Interviewer: A single phenylalanine sits among the aliphatic, polar and charged side chains of a helical site on our target, a hemerythrin-like domain-containing protein from Bacillales.

The target sequence is: MSGPSLKKRDAHSSIHEAALNEARELRELFGKFLHEDQKEKATQVVEITIEHWESRTLKHAESEEEGLYKEIVEENNEMEKTVIQLTRDHDLMRRIVGEMKERLQTKEPDERMIMLIDSLIIIDEIHNEDEMNNLLSNSE

The starting minibinder, 88 residues long, is: MTEEELEAQLKILREMRDILRAREGEEYQPVKRINEYIDNPQGEPDFPGMVSRQYRLVIIQLEASPGDTSREIRLLREGWEEVEEVIR

This is the structural model for those sequences.
């Protein structure tokens, strides 16, 4: 109930915090360039932001859905509702990234893009907290 | 992340580290960060991509900054292109 389980939780939490910190740095830089009316640089930062969310955060989310979440439900059926809720968070983030990509194809970045990026960060913050409190705490 | 996926990532990171070390030396911060991760991998799903994005962000910020940094930008782009070849 302790030792290996606590170490696994700490490593998991560290991965999520590192990804959030990068997302926050990208958001700050995007806001700076947008505010300075540096549209080309703002676009480049959004492109990098989308890469970050897809290749890092959402890639981790895929791994959780295909592995960890299934294992937890198999070991404890009562966790099924929690896993569905956590998966819904991932689906919302995928939808928001999809809108970011679509808008970037047709429009210069604007205040809506800020709202989309802020939404991703806030959803991910809430998601990571719920995952730690409601899913991974039960391994104690 | 599977052990196979992790080992593939580490192989890429060692090659990236060698490129960056040859260009910038042992004390270059990205070289030190890669070495630290290799010594204690934490299951980061895209560490090579993270390094590449930091390279691009430094270039972007230099391009947006006042002053003549064209030589520094050119050298960083060459390094970034070499790194990207390893990732792809």
């Amino acid at each position: 109930m302790s030792g290996p389980s606590l170490k696994k939780r700490d490593a998991h939490s560290s991965i999520h915090e590192a990804a959030l910190n990068e997302a926050r740095e990208l958001r700050e830089l995007f806001g700076k360039f947008l505010h300075e009316d540096q549209k080309e640089k703002a676009t480049q930062v959004v492109e990098i932001t989308i890469e970050h969310w897809e290749s890092r955060t959402l890639k981790h989310a895929e791994s959780e859905e295909e592995g960890l979440y299934k294992e937890i439900v198999e070991e404890n059926n009562e966790m099924e509702k929690t896993v569905i809720q956590l998966t819904r968070d991932h689906d919302l983030m995928r939808r928001i990234v999809g809108e970011m990509k679509e808008r970037l194809q047709t429009k210069e970045p604007d205040e809506r893009m800020i709202m989309l990026i802020d939404s991703l960060i806030i959803i991910d913050e809430i998601h990571n907290e719920d995952e730690m409190n409601n899913l991974l705490s039960n391994s104690e | 992340m599977t052990e196979e996926e992790l080992e593939a990532q580490l192989k890429i990171l060692r090659e990236m580290r060698d490129i960056l070390r040859a260009r910038e030396g042992e004390e270059y911060q990205p070289v030190k960060r890669i070495n630290e991760y290799i010594d204690n991998p934490q299951g980061e799903p895209d560490f090579p991509g993270m390094v590449s994005r930091q390279y691009r962000l430094v270039i972007i910020q230099l391009e947006a900054s006042p002053g003549d940094t064209s030589r520094e930008i050119r050298l960083l782009r060459e390094g970034w292109e070499e790194v990207e070849e390893v990732i792809r």

How do the two meet?

Designer: Every structure and change in binding here comes from computation, with nothing measured. The binder's third helix lays Leu57, Ile60, Gln61 and Ala64 over a nonpolar patch formed by that phenylalanine, Phe33, and the target's Leu26, Leu29 and Ile48. Around it, binder Arg53, Arg56 and Glu63 form salt bridges with target Glu22, Glu51 and Lys41, respectively. A binder loop reaches target Ser55 and the target's own Arg56.

Interviewer: What does the binder mutation E63M do?

Designer: It is predicted to weaken binding. Glu63 on helix 3 pairs with target Lys41, whereas uncharged methionine only grazes it. The lost charge pair is a likely cause, though the binder also shifts its position.

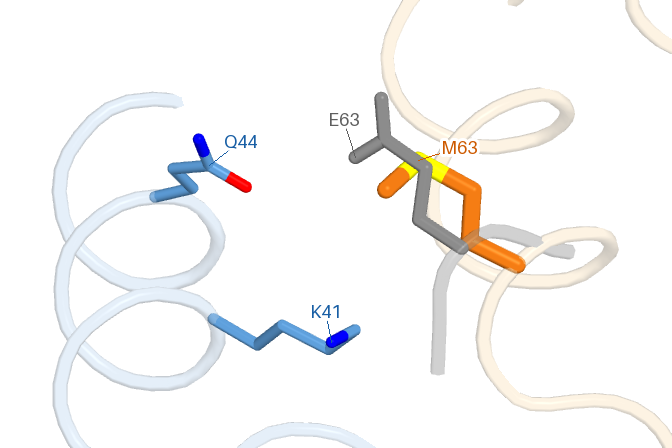
E63M beside target Lys41 and Gln44, with the old side chain gray, the new one orange and target residues blue. In every panel, a dashed line is a polar contact in that particular model; some don't hold up in repeat predictions, and the text doesn't count them.

Interviewer: And R56E, on the same helix?

Designer: Predicted binding is reduced. Binder Arg56 rests against target Ile48 and forms a salt bridge with target Glu51. Glutamate gives up both contacts and puts a negative charge near Glu51, which probably repels it.

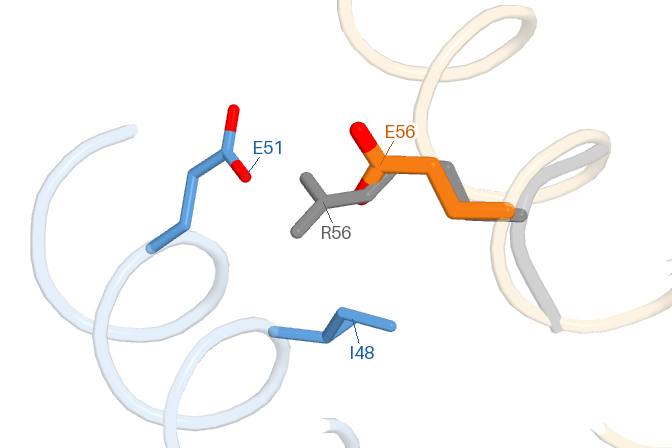
R56E with target Ile48 and Glu51.

Interviewer: What about R56N?

Designer: This variant also scores below the parent sequence. The short, neutral asparagine hardly reaches target Ile48 and has no bridge to Glu51. That suggests that losing the arginine's contacts is costly even without repulsion.

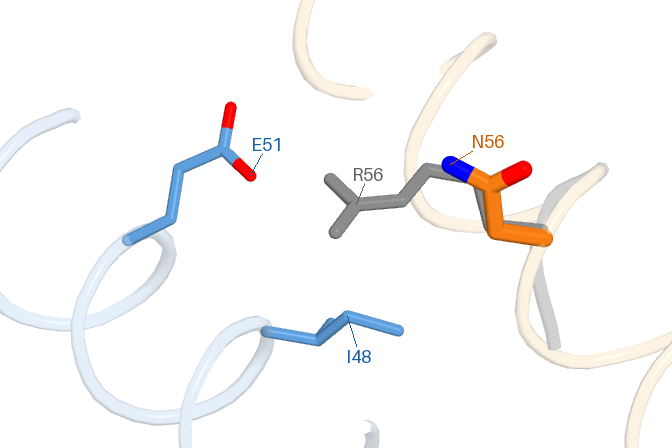
R56N with target Ile48 and Glu51.

Interviewer: How does L57G fare?

Designer: Predicted binding is essentially unchanged. Leu57 on helix 3 lies against target Leu26 and Ile48, while glycine makes only glancing contact with Leu29 and Ile48. Removing a packed side chain from a helix usually has a cost, and the contacts do not explain this tolerance. The parent sequence keeps leucine.

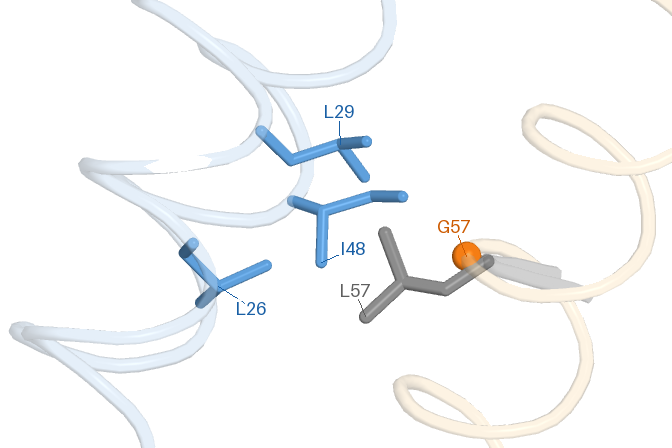
L57G with target Leu26, Leu29 and Ile48.

Interviewer: What happens with I60T+A64T?

Designer: Predicted binding is much weaker. On helix 3, Ile60 touches target Phe33, Lys41 and Gln44, and threonine there loses Gln44. Thr64 keeps alanine's contact with Phe33 and adds Lys41. Hydroxyl groups may suit this nonpolar spot poorly, but neither mutation can be blamed alone.

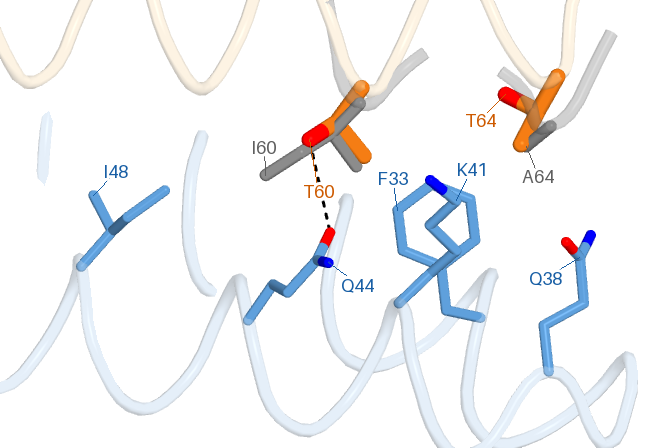
I60T+A64T with target Phe33, Gln38, Lys41, Gln44 and Ile48.

Interviewer: And E72D, on helix 4?

Designer: Predicted binding is improved, and this variant becomes the parent sequence. Neither acid has a lasting contact with the target. Elsewhere, binder Arg33 gains contacts with target Glu22 and Glu25, and binder Tyr37 hydrogen-bonds to Glu22. Meanwhile binder Asp46 leaves target Ser55, and binder Arg53 loses its bridge to Glu22. Similar changes appear in lower-scoring variants, so they do not account for the gain.

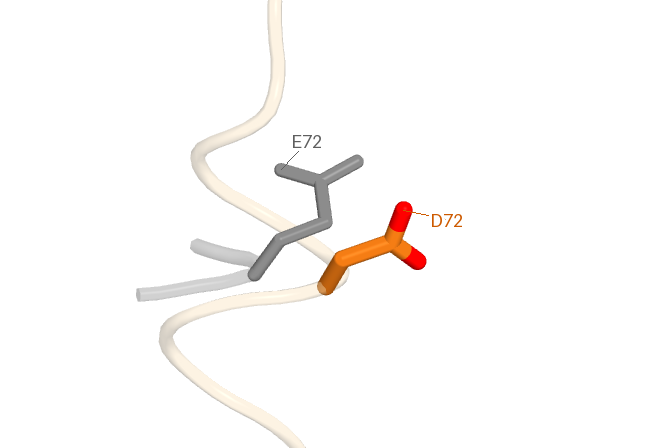
E72D, with no target residue near enough to draw.

Interviewer: On that new parent, what does R56I do?

Designer: It is predicted to weaken binding greatly. Isoleucine preserves the contact with target Ile48 but cannot pair with target Glu51. Nonpolar contact alone seems to be no substitute for arginine's long, positively charged side chain.

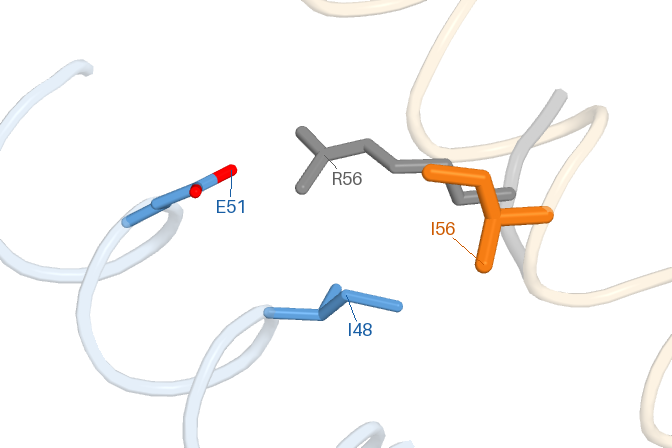
R56I with target Ile48 and Glu51.

Interviewer: How about R53Y, one turn back along helix 3?

Designer: It scores far below the parent sequence. Arg53 lies along target Ile48, Glu51 and His52 and hydrogen-bonds to Ser55. Tyrosine still touches Ile48 and His52, and hydrogen-bonds to target Glu22 and His52, but loses Glu51 and Ser55. The bridge from binder Glu44 to target Arg56 goes too. A flexible cation probably fits between these acids better than a rigid, neutral ring.

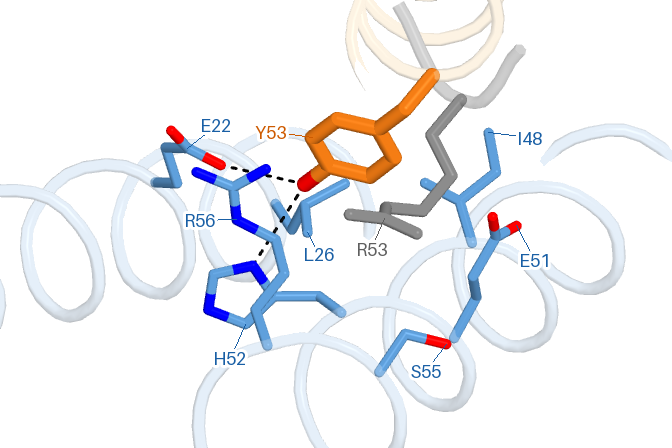
R53Y with target Glu22, Leu26, Ile48, Glu51, His52, Ser55 and Arg56.

Interviewer: What comes of P30N+R56Y?

Designer: Predicted binding is sharply reduced. Position 30 on helix 2 just brushes target Glu25 with either side chain. Tyr56 loses the bridge to target Glu51 and scarcely meets Ile48, while binder Arg33 and Tyr37 change partners. The result fits the other replacements of binder Arg56, although P30N may contribute.

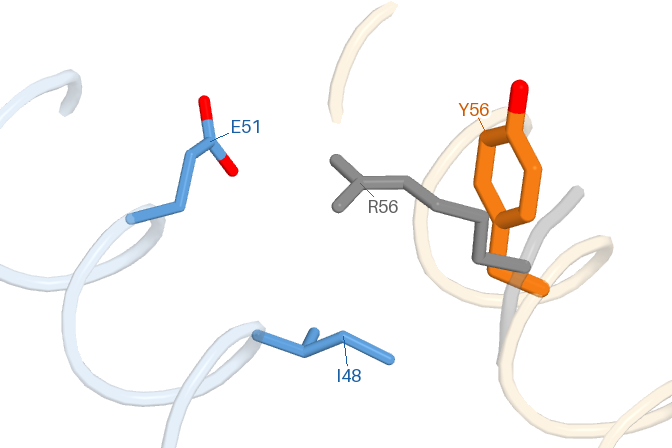
R56Y with target Ile48 and Glu51.

Interviewer: And Q29R, on helix 2?

Designer: It is predicted to be neutral and is not carried forward. Gln29 already rests on target Glu25, and arginine keeps that contact while adding a salt bridge. Perhaps the cost of taking the charges partly out of water offsets their attraction.

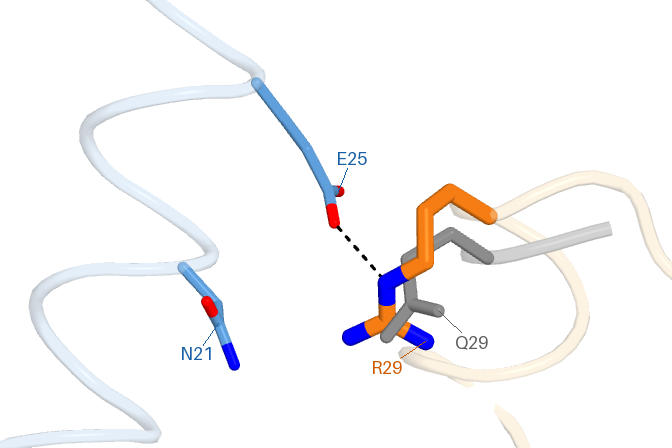
Q29R with target Asn21 and Glu25.

Interviewer: What does L57D do?

Designer: Predicted binding is far weaker. In this parent, Leu57 touches target Leu26, Leu29 and Ile48. With aspartate the binder cannot be placed reliably, so there are no new contacts to read. Since glycine is tolerated, the likely problem is putting a charge into a nonpolar patch, more than losing leucine's bulk.

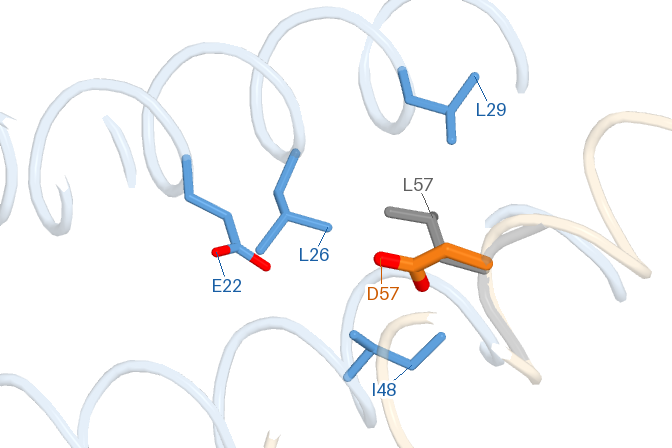
L57D overlaid on the parent's pose, with target Glu22, Leu26, Leu29 and Ile48.

Interviewer: How does E36S+Q61Y compare?

Designer: It scores about level with the parent sequence, which stays as it is. Position 36 on helix 2 has no persistent target contact either way. On helix 3, Gln61 touches target Leu29 and tyrosine does not, so that contact appears dispensable, unless the two mutations offset each other.

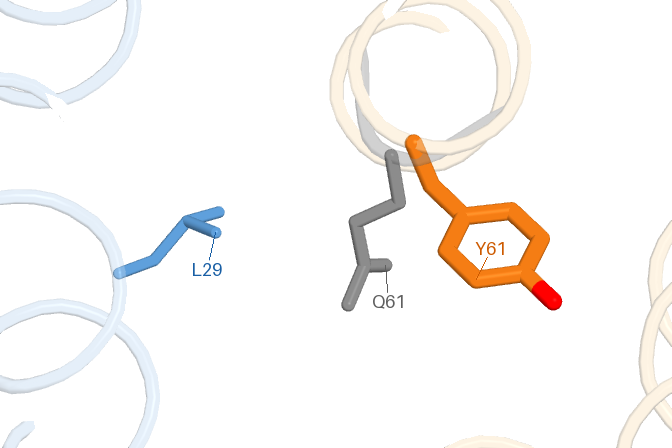
Q61Y with target Leu29.

Interviewer: And D39N+Q61L?

Designer: The pair is predicted to strengthen binding, and both mutations join E72D in the parent sequence. Position 39 on helix 2 holds no steady contact before or after. Leu61 meets target Leu29 as glutamine does, but with a wholly nonpolar side chain. That is plausibly a better match, though no variant separates it from the charge removed by D39N.

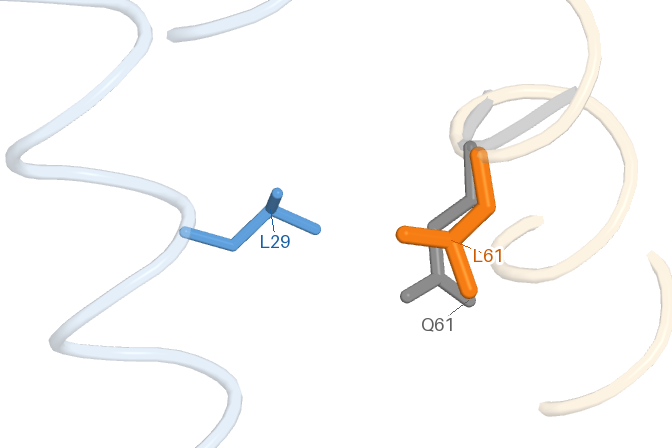
Q61L with target Leu29.

Interviewer: What about E24F, on helix 1?

Designer: Predicted binding stays about the same, so the parent keeps glutamate. Neither side chain settles against the target, which presumably leaves the ring nothing to add to the interface.

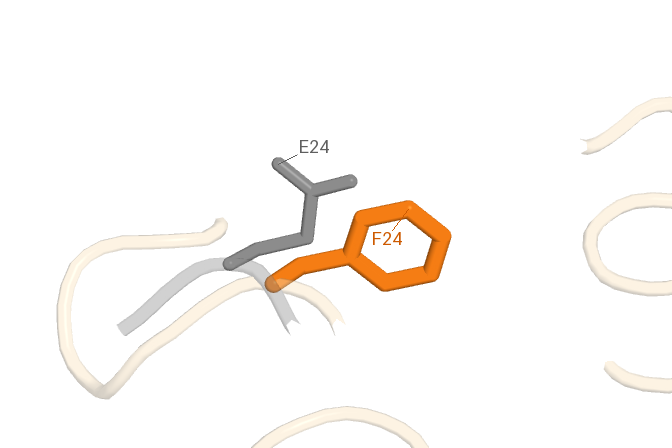
E24F, with no target residue near enough to draw.

Interviewer: What is the result for I60K?

Designer: It is predicted to be strongly deleterious. Ile60 sits against target Phe33 and Gln44 in this parent, and the lysine variant has no dependable bound arrangement. A positive charge may be unwelcome next to the target's nonpolar patch and Lys41, but there are no contacts to confirm that.

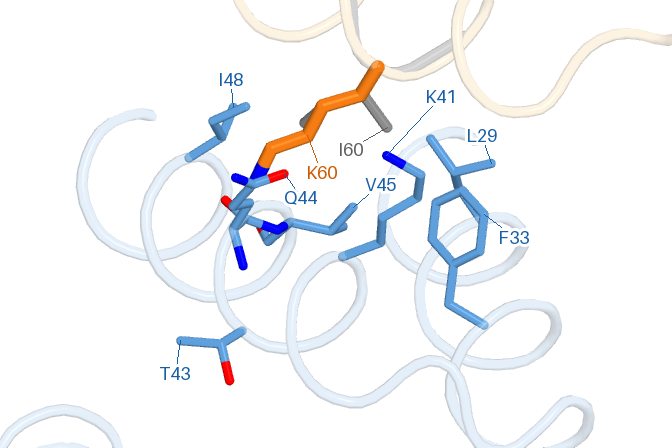
I60K overlaid on the parent's pose, with target residues including Phe33, Lys41 and Gln44.

Interviewer: And I60Y?

Designer: Predicted binding is weaker. Tyrosine retains target Phe33 and Gln44 and also reaches Lys41, Val45 and Ile48, so lost contact is not the explanation. Its bulk or its hydroxyl may fit less comfortably than compact isoleucine. Touching more of the target need not help.

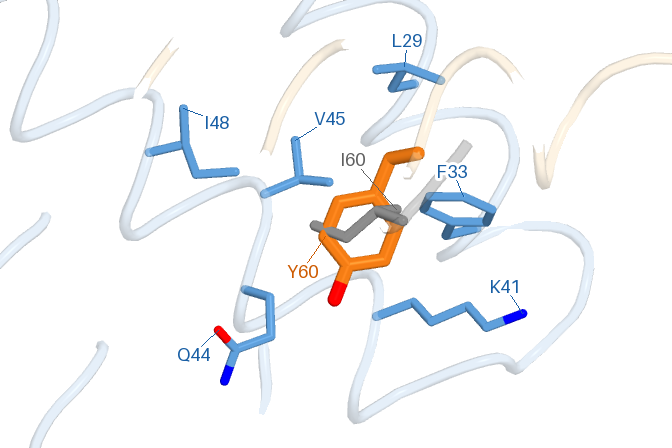
I60Y with target Leu29, Phe33, Lys41, Gln44, Val45 and Ile48.

Interviewer: How does E44V+L57I turn out?

Designer: It scores below the parent sequence. Glu44 in the binder loop forms a salt bridge with target Arg56, which valine only skims. Ile57 keeps leucine's contacts with target Leu26 and Ile48, while binder Arg33 and Tyr37 let go of target Glu22. The lost polar contacts or isoleucine's different branching could be responsible, and this variant cannot tell them apart.

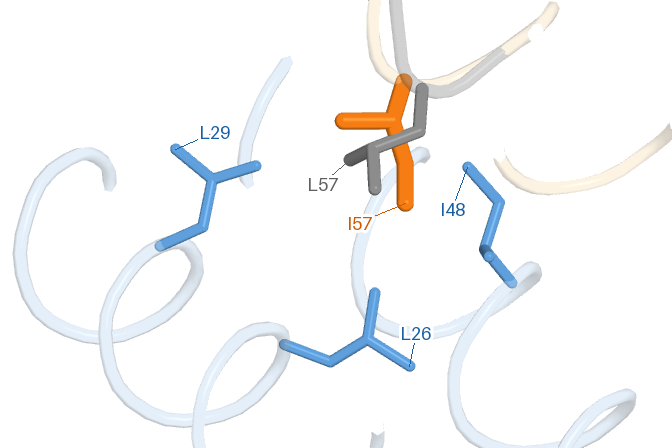
L57I with target Leu26, Leu29 and Ile48.

Interviewer: What does P41N do in the loop?

Designer: It is predicted to be beneficial and enters the parent sequence. Neither proline nor asparagine stays in contact with the target. Elsewhere, binder Met50 gains contact with target Arg56, and binder Arg56 with target Ile48. The bridges from binder Arg33 to target Glu22 and from binder Glu44 to target Arg56 disappear. A more flexible loop may let helix 3 settle better, but that is an inference.

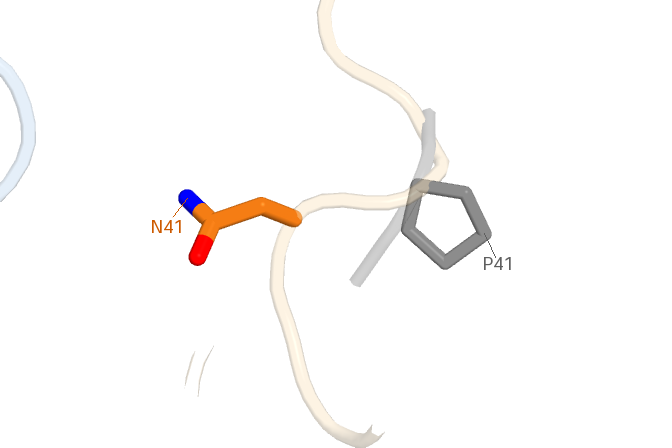
P41N, with no target residue near enough to draw.

Interviewer: And R33A?

Designer: Predicted binding is reduced. Arg33 on helix 2 leans on target Glu22 and forms a salt bridge with Glu25, and alanine reaches neither. A long, positive side chain appears useful over this acidic stretch.

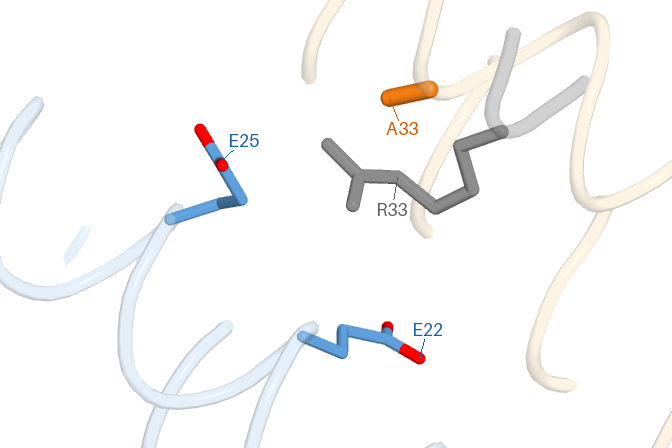
R33A with target Glu22 and Glu25.

Interviewer: Which design comes out best overall?

Designer: The one carrying D39N+P41N+Q61L+E72D. Its predicted binding is much stronger than the starting design's, and its interface is modelled with confidence.

Its sequence is: MTEEELEAQLKILREMRDILRAREGEEYQPVKRINEYINNNQGEPDFPGMVSRQYRLVIILLEASPGDTSRDIRLLREGWEEVEEVIR

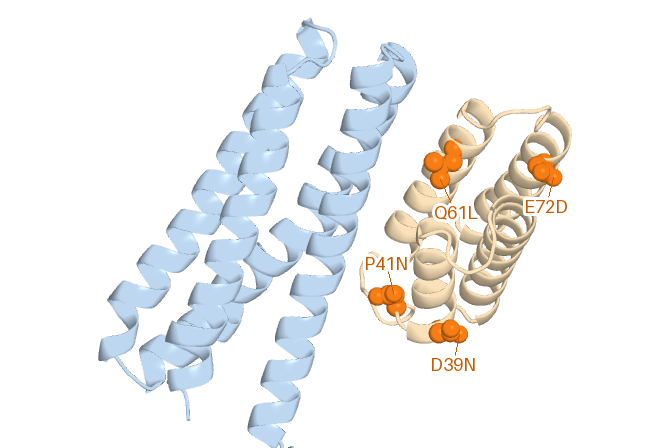
The whole final complex, with the target pale blue, the binder pale orange and side chains that differ from the start as orange spheres.

Interviewer: So what does this target want from a binder?

Designer: The predictions favor a helix with a nonpolar center and charged flanks. In the center, binder Ile60 and Ala64 meet target Phe33, while binder Leu57 and Leu61 together cover target Leu26, Leu29 and Ile48. Isoleucine does best of the residues tried at 60. Position 57 tolerates glycine, and the support for Leu61 is shared with Asn39.

On the flanks, they favor arginine at binder position 53, reaching target Glu51, His52 and Ser55, and at 56, pairing with Glu51. Binder Glu63 supplies a negative partner for target Lys41. From helix 2, binder Arg33 covers target Glu22 and Glu25, with hydrogen bonds from binder Gln29 and Tyr37 alongside.

They disfavor aspartate at 57, lysine or tyrosine at 60, threonines at 60 and 64 together, and the replacements tried for those three arginines and Glu63. An extra salt bridge or a larger contact patch does not guarantee stronger predicted binding, while positions off the interface, such as 41 and 72, can improve it in ways the contacts do not fully explain.